The binder covered a largely hydrophobic surface on a U2A'/phosphoprotein 32 family A C-terminal domain-containing protein from Cucujiformia: a phenylalanine-rich N-terminal stretch, a short helix and the charged loop after it. The binder was an antibody Fv, numbered here sequentially along each chain.

Target sequence: MFFFCFSINKINSLADFQYCKRLEELYIRQNDIRDLNEVVYLQNLSNLKNLWLGENPCSNTEGYRRAVLKALPQLQKLDNIAVTQEELRDAQRNGR

Starting Fv: VH: QVQLQESGPGLVAPSQSLSITCTVSGFSLSEAFINWVRQPPGKGLEWLGMIMRLGIILYNSALKSRLSISKDNSKSQVFLKMNSLHTDDTARYYCARELDEVMAYWGQGTTLTVSS VL: DIVLTQSPASLSASVGETVTITCRASGNIGDLLAWYQQKQGKSPQLLVYYTDNLADGVPSRFSGSGSGTQYSLKINSLQPDDFGSYYCQHDYRSPPTFGGGTKLEIK

Modelled complex:
Amino acid sequence: MFFFCFSINKINSLADFQYCKRLEELYIRQNDIRDLNEVVYLQNLSNLKNLWLGENPCSNTEGYRRAVLKALPQLQKLDNIAVTQEELRDAQRNGR
Amino acid sequence: QVQLQESGPGLVAPSQSLSITCTVSGFSLSEAFINWVRQPPGKGLEWLGMIMRLGIILYNSALKSRLSISKDNSKSQVFLKMNSLHTDDTARYYCARELDEVMAYWGQGTTLTVSS
Amino acid sequence: DIVLTQSPASLSASVGETVTITCRASGNIGDLLAWYQQKQGKSPQLLVYYTDNLADGVPSRFSGSGSGTQYSLKINSLQPDDFGSYYCQHDYRSPPTFGGGTKLEIK
């Protein structure tokens, strides 16, 4: 599938999505993803453009958006907010 | 040599529950996505749900409240359970394996009749 | 849900004729369209995937085409073995849905 919507579920891992090679959009808001490192499973999904991961425990992590964009520079939208080139450039920096 | 075979009770009374087993061979179930599809007599095909390699399950939202999909990789079996059966659930039930994200291999199907 | 509307619902044609079956989607499906053949009393068999790729063992007289919301299955030089029902199916988003089917009868 090209588009997955799993919002408001009890999913606790992104591991299965690494096998969805044609995936462009993943809506997984309000689930149970606790470890932000789970986004690494998505890094080889070169067609993934739109991710909604908000309202998961991992989304309460300080620096959440910057960390996601560092891991997933292919994204065009994160949590329904368009990704800018300035944000991507800032996310690739290790601090100040 | 990829094979899928469905087995089920054949005839069930309304309001009862269904359990169908899909037994697979010729591939490792732990490396496959398995879909469930049904076809009422003389009618078209309806997707019911799927189970992914590591256990994420997606259901047809119209049926989600009554459906349960699970698997046992060590037994090469996928299970479909459906509660609160109605005569409209009378259909042939198929399991199908995805190859390259397409339902390439289908079982023969098993017929369920829901009748008093 | 994305609705697939197949046309025609039934079709009669002679051996050797060329027929075209159409599938219209209610929204863009990104070329993620498959065609299945189902003979009486049998399970569906994959014919075409991703709009225009023939599944293994499918004769080259079958072809798929289309884009966006409009898709077609063409069968050149019909053979007696081609009668049965044909279904389109998208896998763009959940749920994947099937068209209502086209019954092909050989005269």

All structures, gains, losses and ties described here were computed, not measured. Each candidate was built on and compared with the reference, the best design up to that point.

## Candidate 1

The first candidate combined heavy-chain p.Arg53Thr + p.Ile57Phe with light-chain p.Tyr50Phe. Arg53 had packed on target Tyr19 and hydrogen-bonded through backbone to Asp16, Ile57 had grazed target Phe6, and Tyr50 had hydrogen-bonded to target Arg22.

Predicted affinity decreased sharply. Thr53 bonded to Asp16 but left Tyr19, and Phe50 only packed on Arg22. Heavy-chain Gly55 and Ile56 lost their Asp16 bonds, suggesting a disturbed CDR-H2 loop.

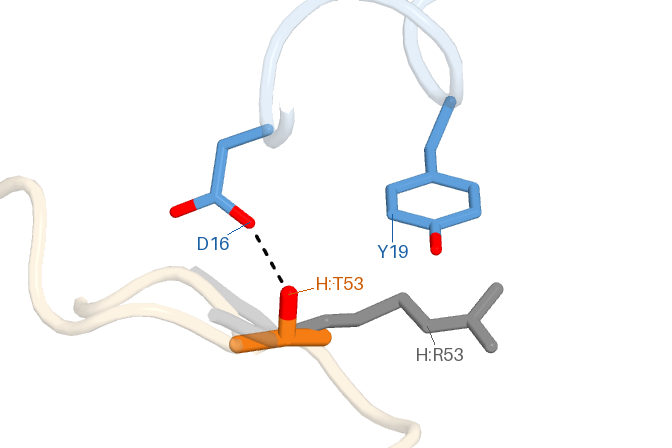
Heavy-chain p.Arg53Thr near target Asp16 and Tyr19, with the old side chain gray, the new one orange and target residues blue. Here and below, any dashes link polar atoms that lie close in one sampled model; the text follows the consensus of the predictions, so the two can differ.

## Candidate 2

Light-chain p.Tyr50Phe returned, now with p.Asp91Asn + p.Ser94His. Asp91 had rested on target Met1, while Ser94 had only brushed Met1 and Phe3.

Predicted affinity was essentially unchanged. Asn91 loosened from Met1, but His94 gained a backbone bond to target Phe3 and packing on Phe4, perhaps in compensation. Phe50 again lacked the Arg22 hydrogen bond, so that loss alone was unlikely to explain candidate 1.

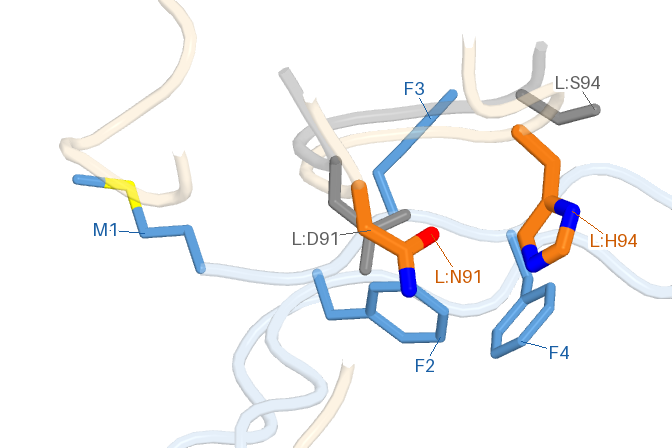
Light-chain p.Asp91Asn + p.Ser94His with target Met1 through Phe4.

## Candidate 3

Heavy-chain p.Met52Trp + p.Leu54Tyr put rings into CDR-H2. Met52 had contacted target Phe4, Phe6 and Asp16; Leu54 had covered Ala15, Asp16 and Tyr19.

The candidate underperformed in silico. Tyr54 kept leucine's contacts, but Trp52 traded Phe6 for Phe17 and Cys20, while heavy-chain Phe33 lost Cys20 and Leu58 lost Phe4. The bulky indole may have displaced its neighbors.

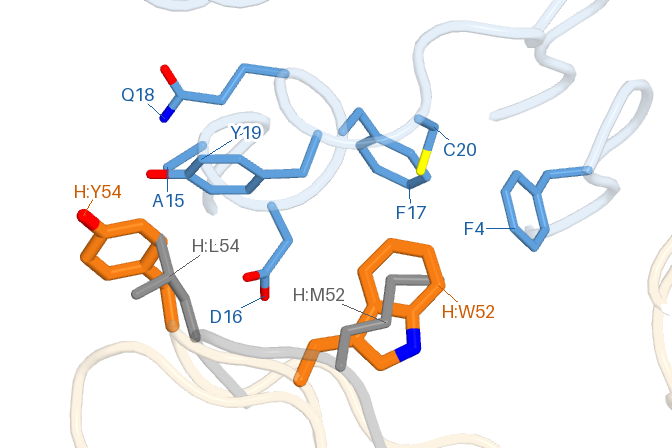
Heavy-chain p.Met52Trp + p.Leu54Tyr with target Phe4 and Ala15 through Cys20.

## Candidate 4

Heavy-chain p.Arg53Asn accompanied light-chain p.Asp91Glu + p.Tyr92Asp. Arg53 had met the target helix, Asp91 had touched target Met1, and Tyr92 had packed on Phe2 while pairing with the Phe2 and Phe3 backbone.

The predicted effect was strongly negative, and no reliable complex emerged. Placing a carboxylate against phenylalanines and shortening residue 53 were both plausible causes.

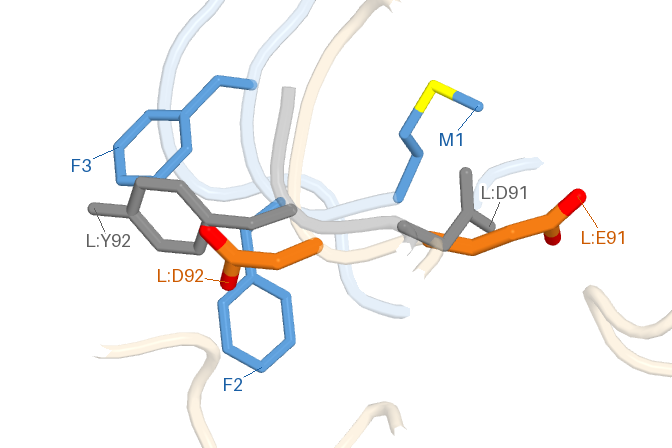
Light-chain p.Asp91Glu + p.Tyr92Asp beside target Met1, Phe2 and Phe3.

## Candidate 5

Heavy-chain p.Leu54Phe + p.Ile56Tyr came with light-chain p.Tyr50Ala. Leu54 had lain on the target helix and Tyr50 on Arg22; Ile56 had nestled among target Phe6, Ile11, Asp16 and Phe17.

This design was far inferior by the score, with no dependable placement. Tyrosine may have been too large for the space around Ile56, though all three changes remained suspect.

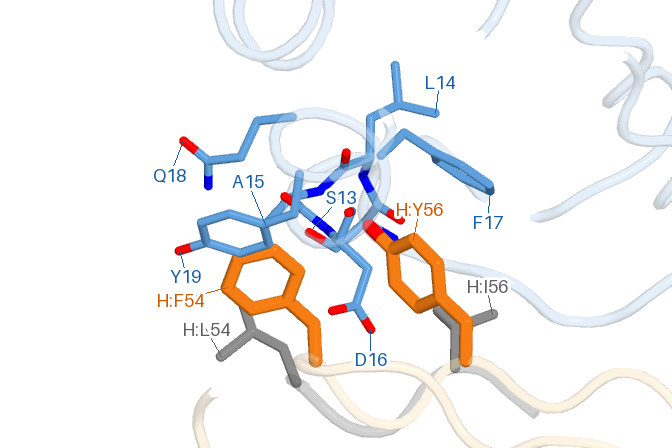
Heavy-chain p.Leu54Phe + p.Ile56Tyr laid onto the earlier pose, with target Ser13 through Tyr19.

## Candidate 6

Heavy-chain p.Leu58Ala joined light-chain p.Ser94Leu + p.Pro96Tyr. Leu58 had touched target Met1, Phe4 and Phe6, Pro96 had touched Met1, and Ser94 had made only glancing contact.

The candidate outperformed in silico and became the reference. Ala58 retained only Phe6, Leu94 took over Met1 and Phe4, and Tyr96 packed on Met1. Trimming the heavy chain plausibly made room for hydrophobic cover from the light chain.

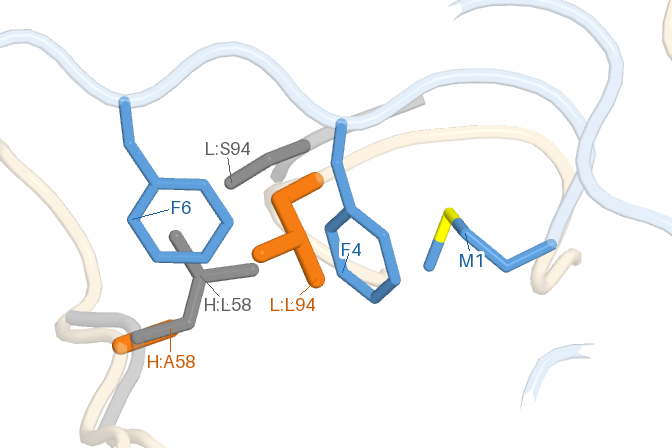
Heavy-chain p.Leu58Ala and light-chain p.Ser94Leu around target Met1, Phe4 and Phe6.

## Candidate 7

Heavy-chain p.Met52Asn + p.Arg53Tyr replaced the residues that had packed on target Phe4, Phe6, Asp16 and Tyr19.

Predicted affinity was much lower, and the binding mode was unresolved. A short polar amide was probably a poor replacement for methionine against aromatic rings, although Tyr53 may also have contributed.

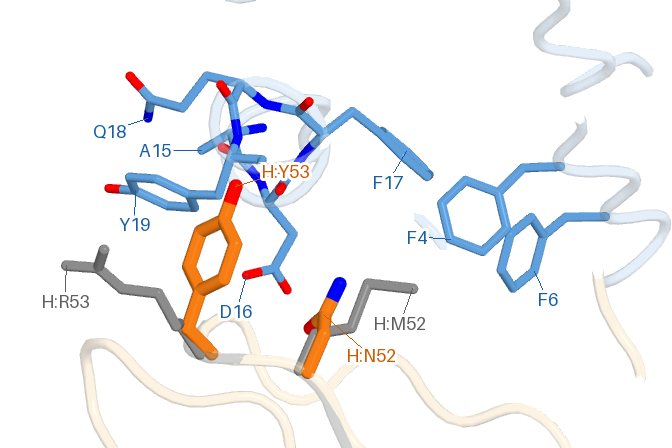
Heavy-chain p.Met52Asn + p.Arg53Tyr laid onto the earlier pose, near target Phe4, Phe6, Asp16 and Tyr19.

## Candidate 8

Heavy-chain p.Leu54His was paired with light-chain p.Gly30Arg. In the reference, Leu54 had covered target Ala15 and Asp16, and Gly30 had scarcely reached Phe2.

Predicted affinity increased, and both substitutions were carried forward. His54 added packing and a hydrogen bond to target Tyr19; Arg30 lay against Phe2 and formed a salt bridge with Glu24. Each combined packing with a matched polar interaction, so either could have driven the gain.

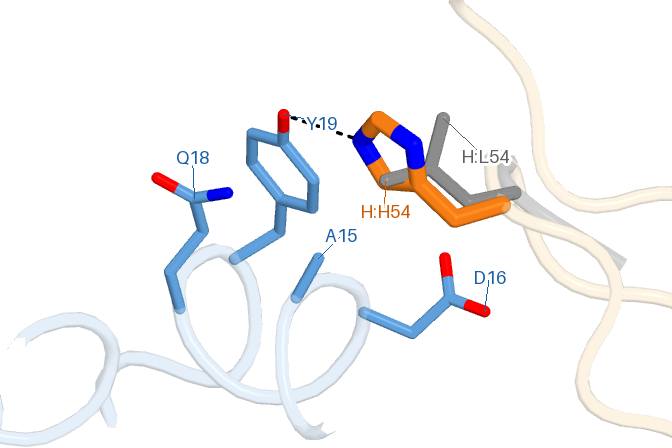
Heavy-chain p.Leu54His with target Ala15, Asp16, Gln18 and Tyr19.

## Candidate 9

Heavy-chain p.Ile56Ala was combined with light-chain p.Tyr92Phe + p.Tyr96Phe. Ile56 had filled the space by target Phe6, Ile11 and Phe17; Tyr92 had touched Phe2 and Phe3, and Tyr96 Met1.

The predicted effect was negative. Ala56 kept only Asp16, Phe92 kept only Phe3, and Phe96 lost steady contact. Thinner packing on both sides of the interface was the likely cost.

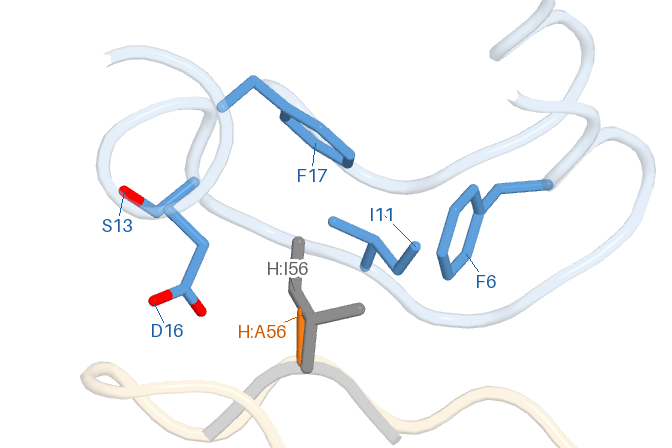
Heavy-chain p.Ile56Ala among target Phe6, Ile11, Asp16 and Phe17.

## Candidate 10

Heavy-chain p.Arg53Glu + p.His54Asn came with light-chain p.Tyr50Trp. Arg53 and His54 had engaged target Asp16 and Tyr19, and Tyr50 had engaged Arg22.

The design underperformed badly in silico and yielded no trustworthy pose. Charge reversal near the acidic Asp16 may have hurt, but uncharged replacements of Arg53 had also accompanied steep losses, pointing to a broader need for arginine.

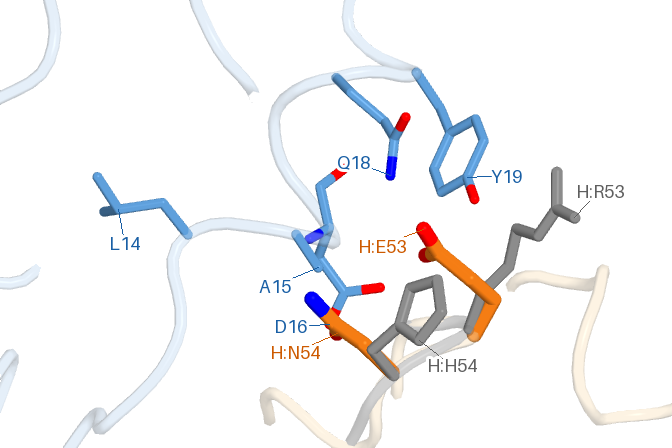
Heavy-chain p.Arg53Glu + p.His54Asn laid onto the earlier pose, near target Asp16 and Tyr19.

## Candidate 11

Light-chain p.Thr51Ala + p.Asn53Glu + p.Leu94Ser changed two residues without steady target contact and reverted the leucine covering target Met1 and Phe4.

Predicted affinity was lower. Ala51 and Glu53 stayed off the target, while Ser94 merely skimmed Met1 and Phe3. Lost hydrophobic cover at position 94 was the simplest explanation.

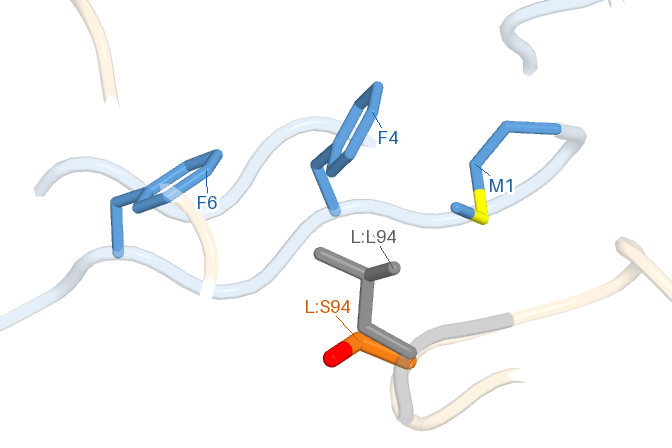
Light-chain p.Leu94Ser with target Met1, Phe4 and Phe6.

## Candidate 12

Heavy-chain p.Ile56Val and light-chain p.Tyr50Leu shrank the residues facing, respectively, the target's Phe6, Ile11 and Phe17 cluster and its Arg22.

The predicted effect was neutral, so the reference stood. Val56, β-branched like isoleucine, preserved every contact. Leu50 packed on Arg22 without a hydrogen bond, again suggesting that the hydroxyl was dispensable.

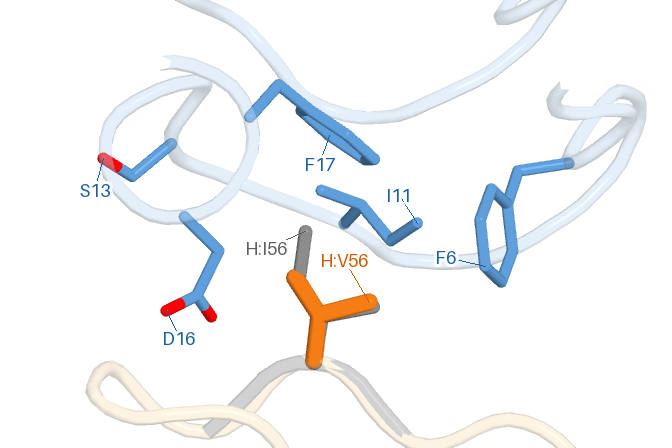
Heavy-chain p.Ile56Val among target Phe6, Ile11, Asp16 and Phe17.

## Candidate 13

Heavy-chain p.Met52Asn reappeared with light-chain p.Arg30Met + p.Tyr96Leu. Met52 had packed on target Phe4 and Phe6, Arg30 had paired with Glu24, and Tyr96 had covered Met1.

Predicted affinity fell steeply, leaving no credible pose. Asn52 was shared with candidate 7, which strengthened the case against it, though methionine at position 30 also could not form the salt bridge.

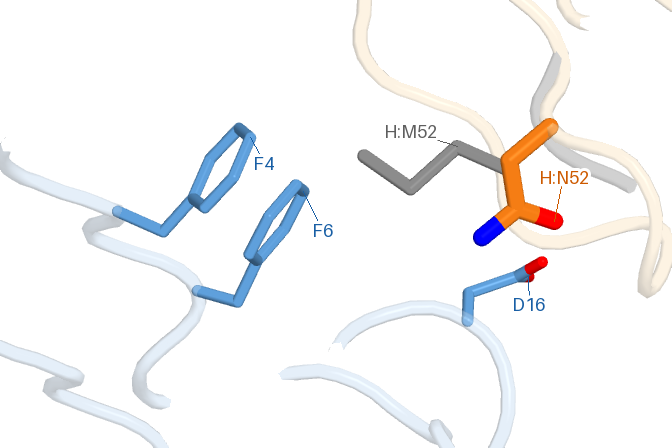
Heavy-chain p.Met52Asn laid onto the earlier pose, with target Phe4, Phe6 and Asp16.

## Candidate 14

Heavy-chain p.Met52Phe + p.His54Ile altered the contact with target Phe4 and Phe6 and the residue hydrogen-bonded to Tyr19.

The result was inferior by the score. Both new side chains kept their packing partners, but Ile54 could not bond to Tyr19. Light-chain Asp91 and Tyr92 also lost backbone bonds to target Met1 and Phe2, perhaps because the rigid Phe52 shifted that segment.

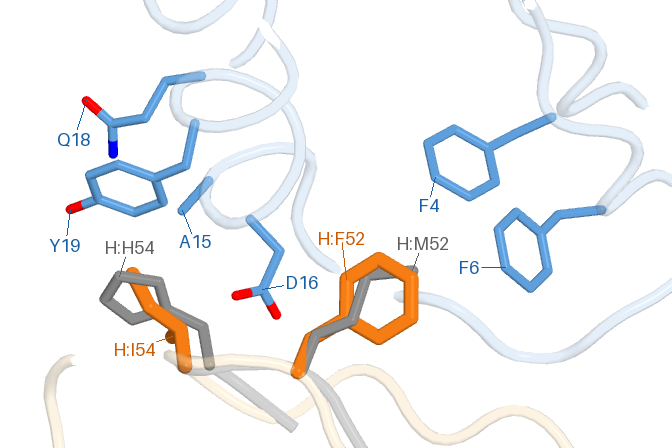
Heavy-chain p.Met52Phe + p.His54Ile near target Phe4, Phe6, Asp16 and Tyr19.

## Candidate 15

Heavy-chain p.Asp100Glu joined light-chain p.Tyr50Gly + p.Leu94Lys. Asp100 had grazed target Arg22, Tyr50 had held it, and Leu94 had covered Met1 and Phe4.

Predicted affinity decreased. Glu100 remained marginal, and Gly50 lost Arg22 altogether. Lys94 kept leucine's partners but brought a charge to a nonpolar patch; either light-chain change could have been responsible.

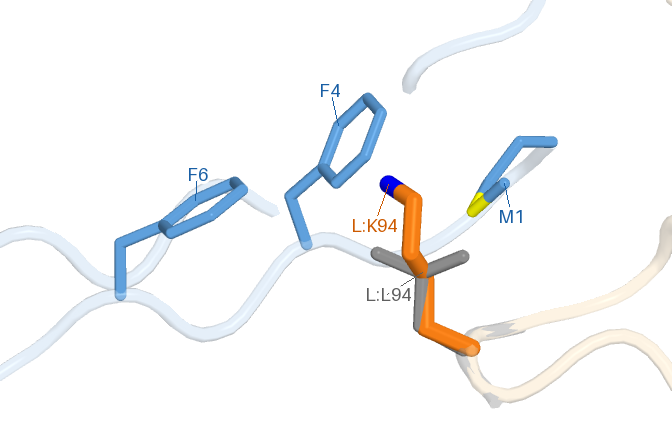
Light-chain p.Leu94Lys beside target Met1, Phe4 and Phe6.

## Candidate 16

Heavy-chain p.Ile56Leu + p.Ala58Glu changed two residues that had both packed on target Phe6.

The predicted effect was heavily negative. Leu56 and heavy-chain Met52 lost Phe6, and Glu58 hardly reached it. Altered branching and a nearby carboxylate probably left this ring poorly covered.

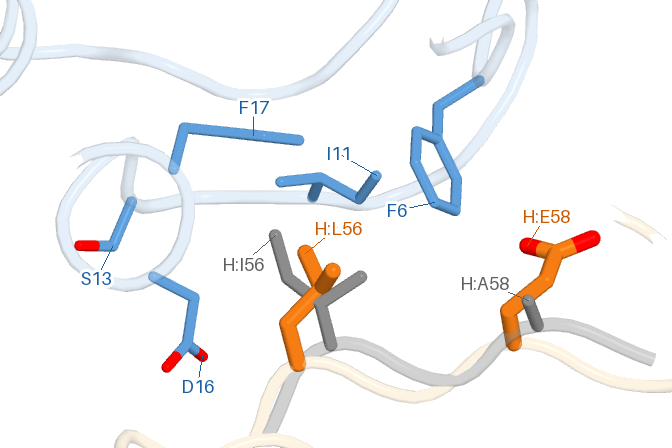
Heavy-chain p.Ile56Leu + p.Ala58Glu with target Phe6, Ile11, Asp16 and Phe17.

## Candidate 17

Heavy-chain p.Gly55Leu accompanied light-chain p.Leu32Val + p.Arg93Pro. Gly55 had bonded through backbone to target Asp16, Leu32 had packed on Phe2, and Arg93 had brushed Met1, Phe3 and Cys5.

Predicted affinity was far lower, and no convincing complex formed. Removing glycine or introducing proline could have distorted a loop that bound through its backbone.

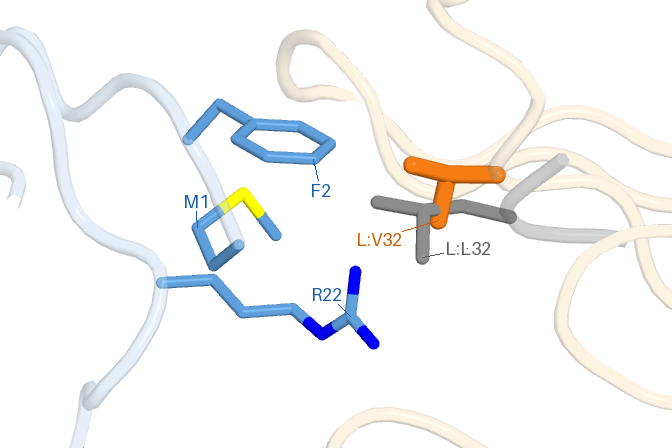
Light-chain p.Leu32Val near target Met1, Phe2 and Arg22.

## Candidate 18

Light-chain p.Ile29Phe + p.Leu32Ala + p.Asp52Asn changed a residue packing on target Phe2, Leu32, and two with no steady contact.

The candidate was superior by the score and became the reference. Ala32 still packed on Phe2, Phe29 just reached it, and Asn52 stayed clear. Heavy-chain Glu101 gained packing on target Cys20, but these small shifts did not clearly explain the improvement.

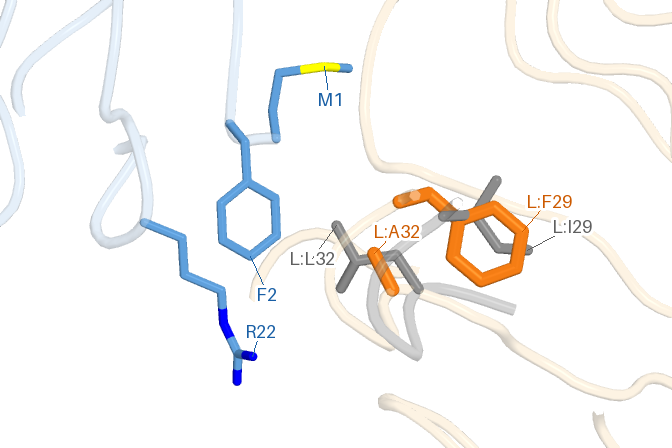
Light-chain p.Ile29Phe + p.Leu32Ala near target Met1, Phe2 and Arg22.

## What the predictions favor

Candidate 18 was best overall, with a confidently modelled interface and predicted affinity far above the start. It carried heavy-chain p.Leu54His + p.Leu58Ala and light-chain p.Ile29Phe + p.Gly30Arg + p.Leu32Ala + p.Asp52Asn + p.Ser94Leu + p.Pro96Tyr.

Final Fv: VH: QVQLQESGPGLVAPSQSLSITCTVSGFSLSEAFINWVRQPPGKGLEWLGMIMRHGIIAYNSALKSRLSISKDNSKSQVFLKMNSLHTDDTARYYCARELDEVMAYWGQGTTLTVSS VL: DIVLTQSPASLSASVGETVTITCRASGNFRDALAWYQQKQGKSPQLLVYYTNNLADGVPSRFSGSGSGTQYSLKINSLQPDDFGSYYCQHDYRLPYTFGGGTKLEIK

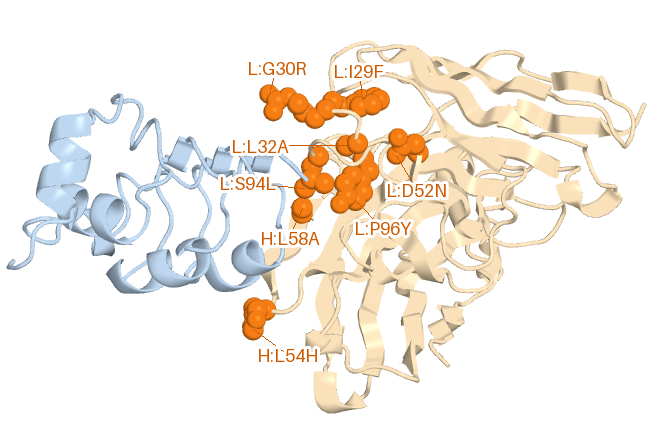
The final complex, with the target pale blue, the binder pale orange and side chains differing from the start as orange spheres.

Substitutions were never tested singly, so preferences at individual positions remained inferences. On the heavy chain, the predictions favored CDR-H2 backbone bonds to target Asp16 with Gly55 intact, and Arg53 and His54 against Tyr19. Around target Phe6 they favored flexible, nonpolar Met52, β-branched isoleucine or valine at 56, and small Ala58.

On the light chain, they favored Leu94 and Tyr96 over target Met1, with Leu94 also reaching Phe4, and Tyr92 pairing with the Phe2 and Phe3 backbone. Arg30 suited target Phe2 and Glu24, and alanine sufficed at 32. Position 50 appeared to need packing on target Arg22 more than a hydrogen bond.

The changes to avoid were replacing heavy-chain Arg53, putting a ring or short polar group at heavy-chain 52, departing from β-branching at heavy-chain 56, and bringing acidic side chains against the target's phenylalanines.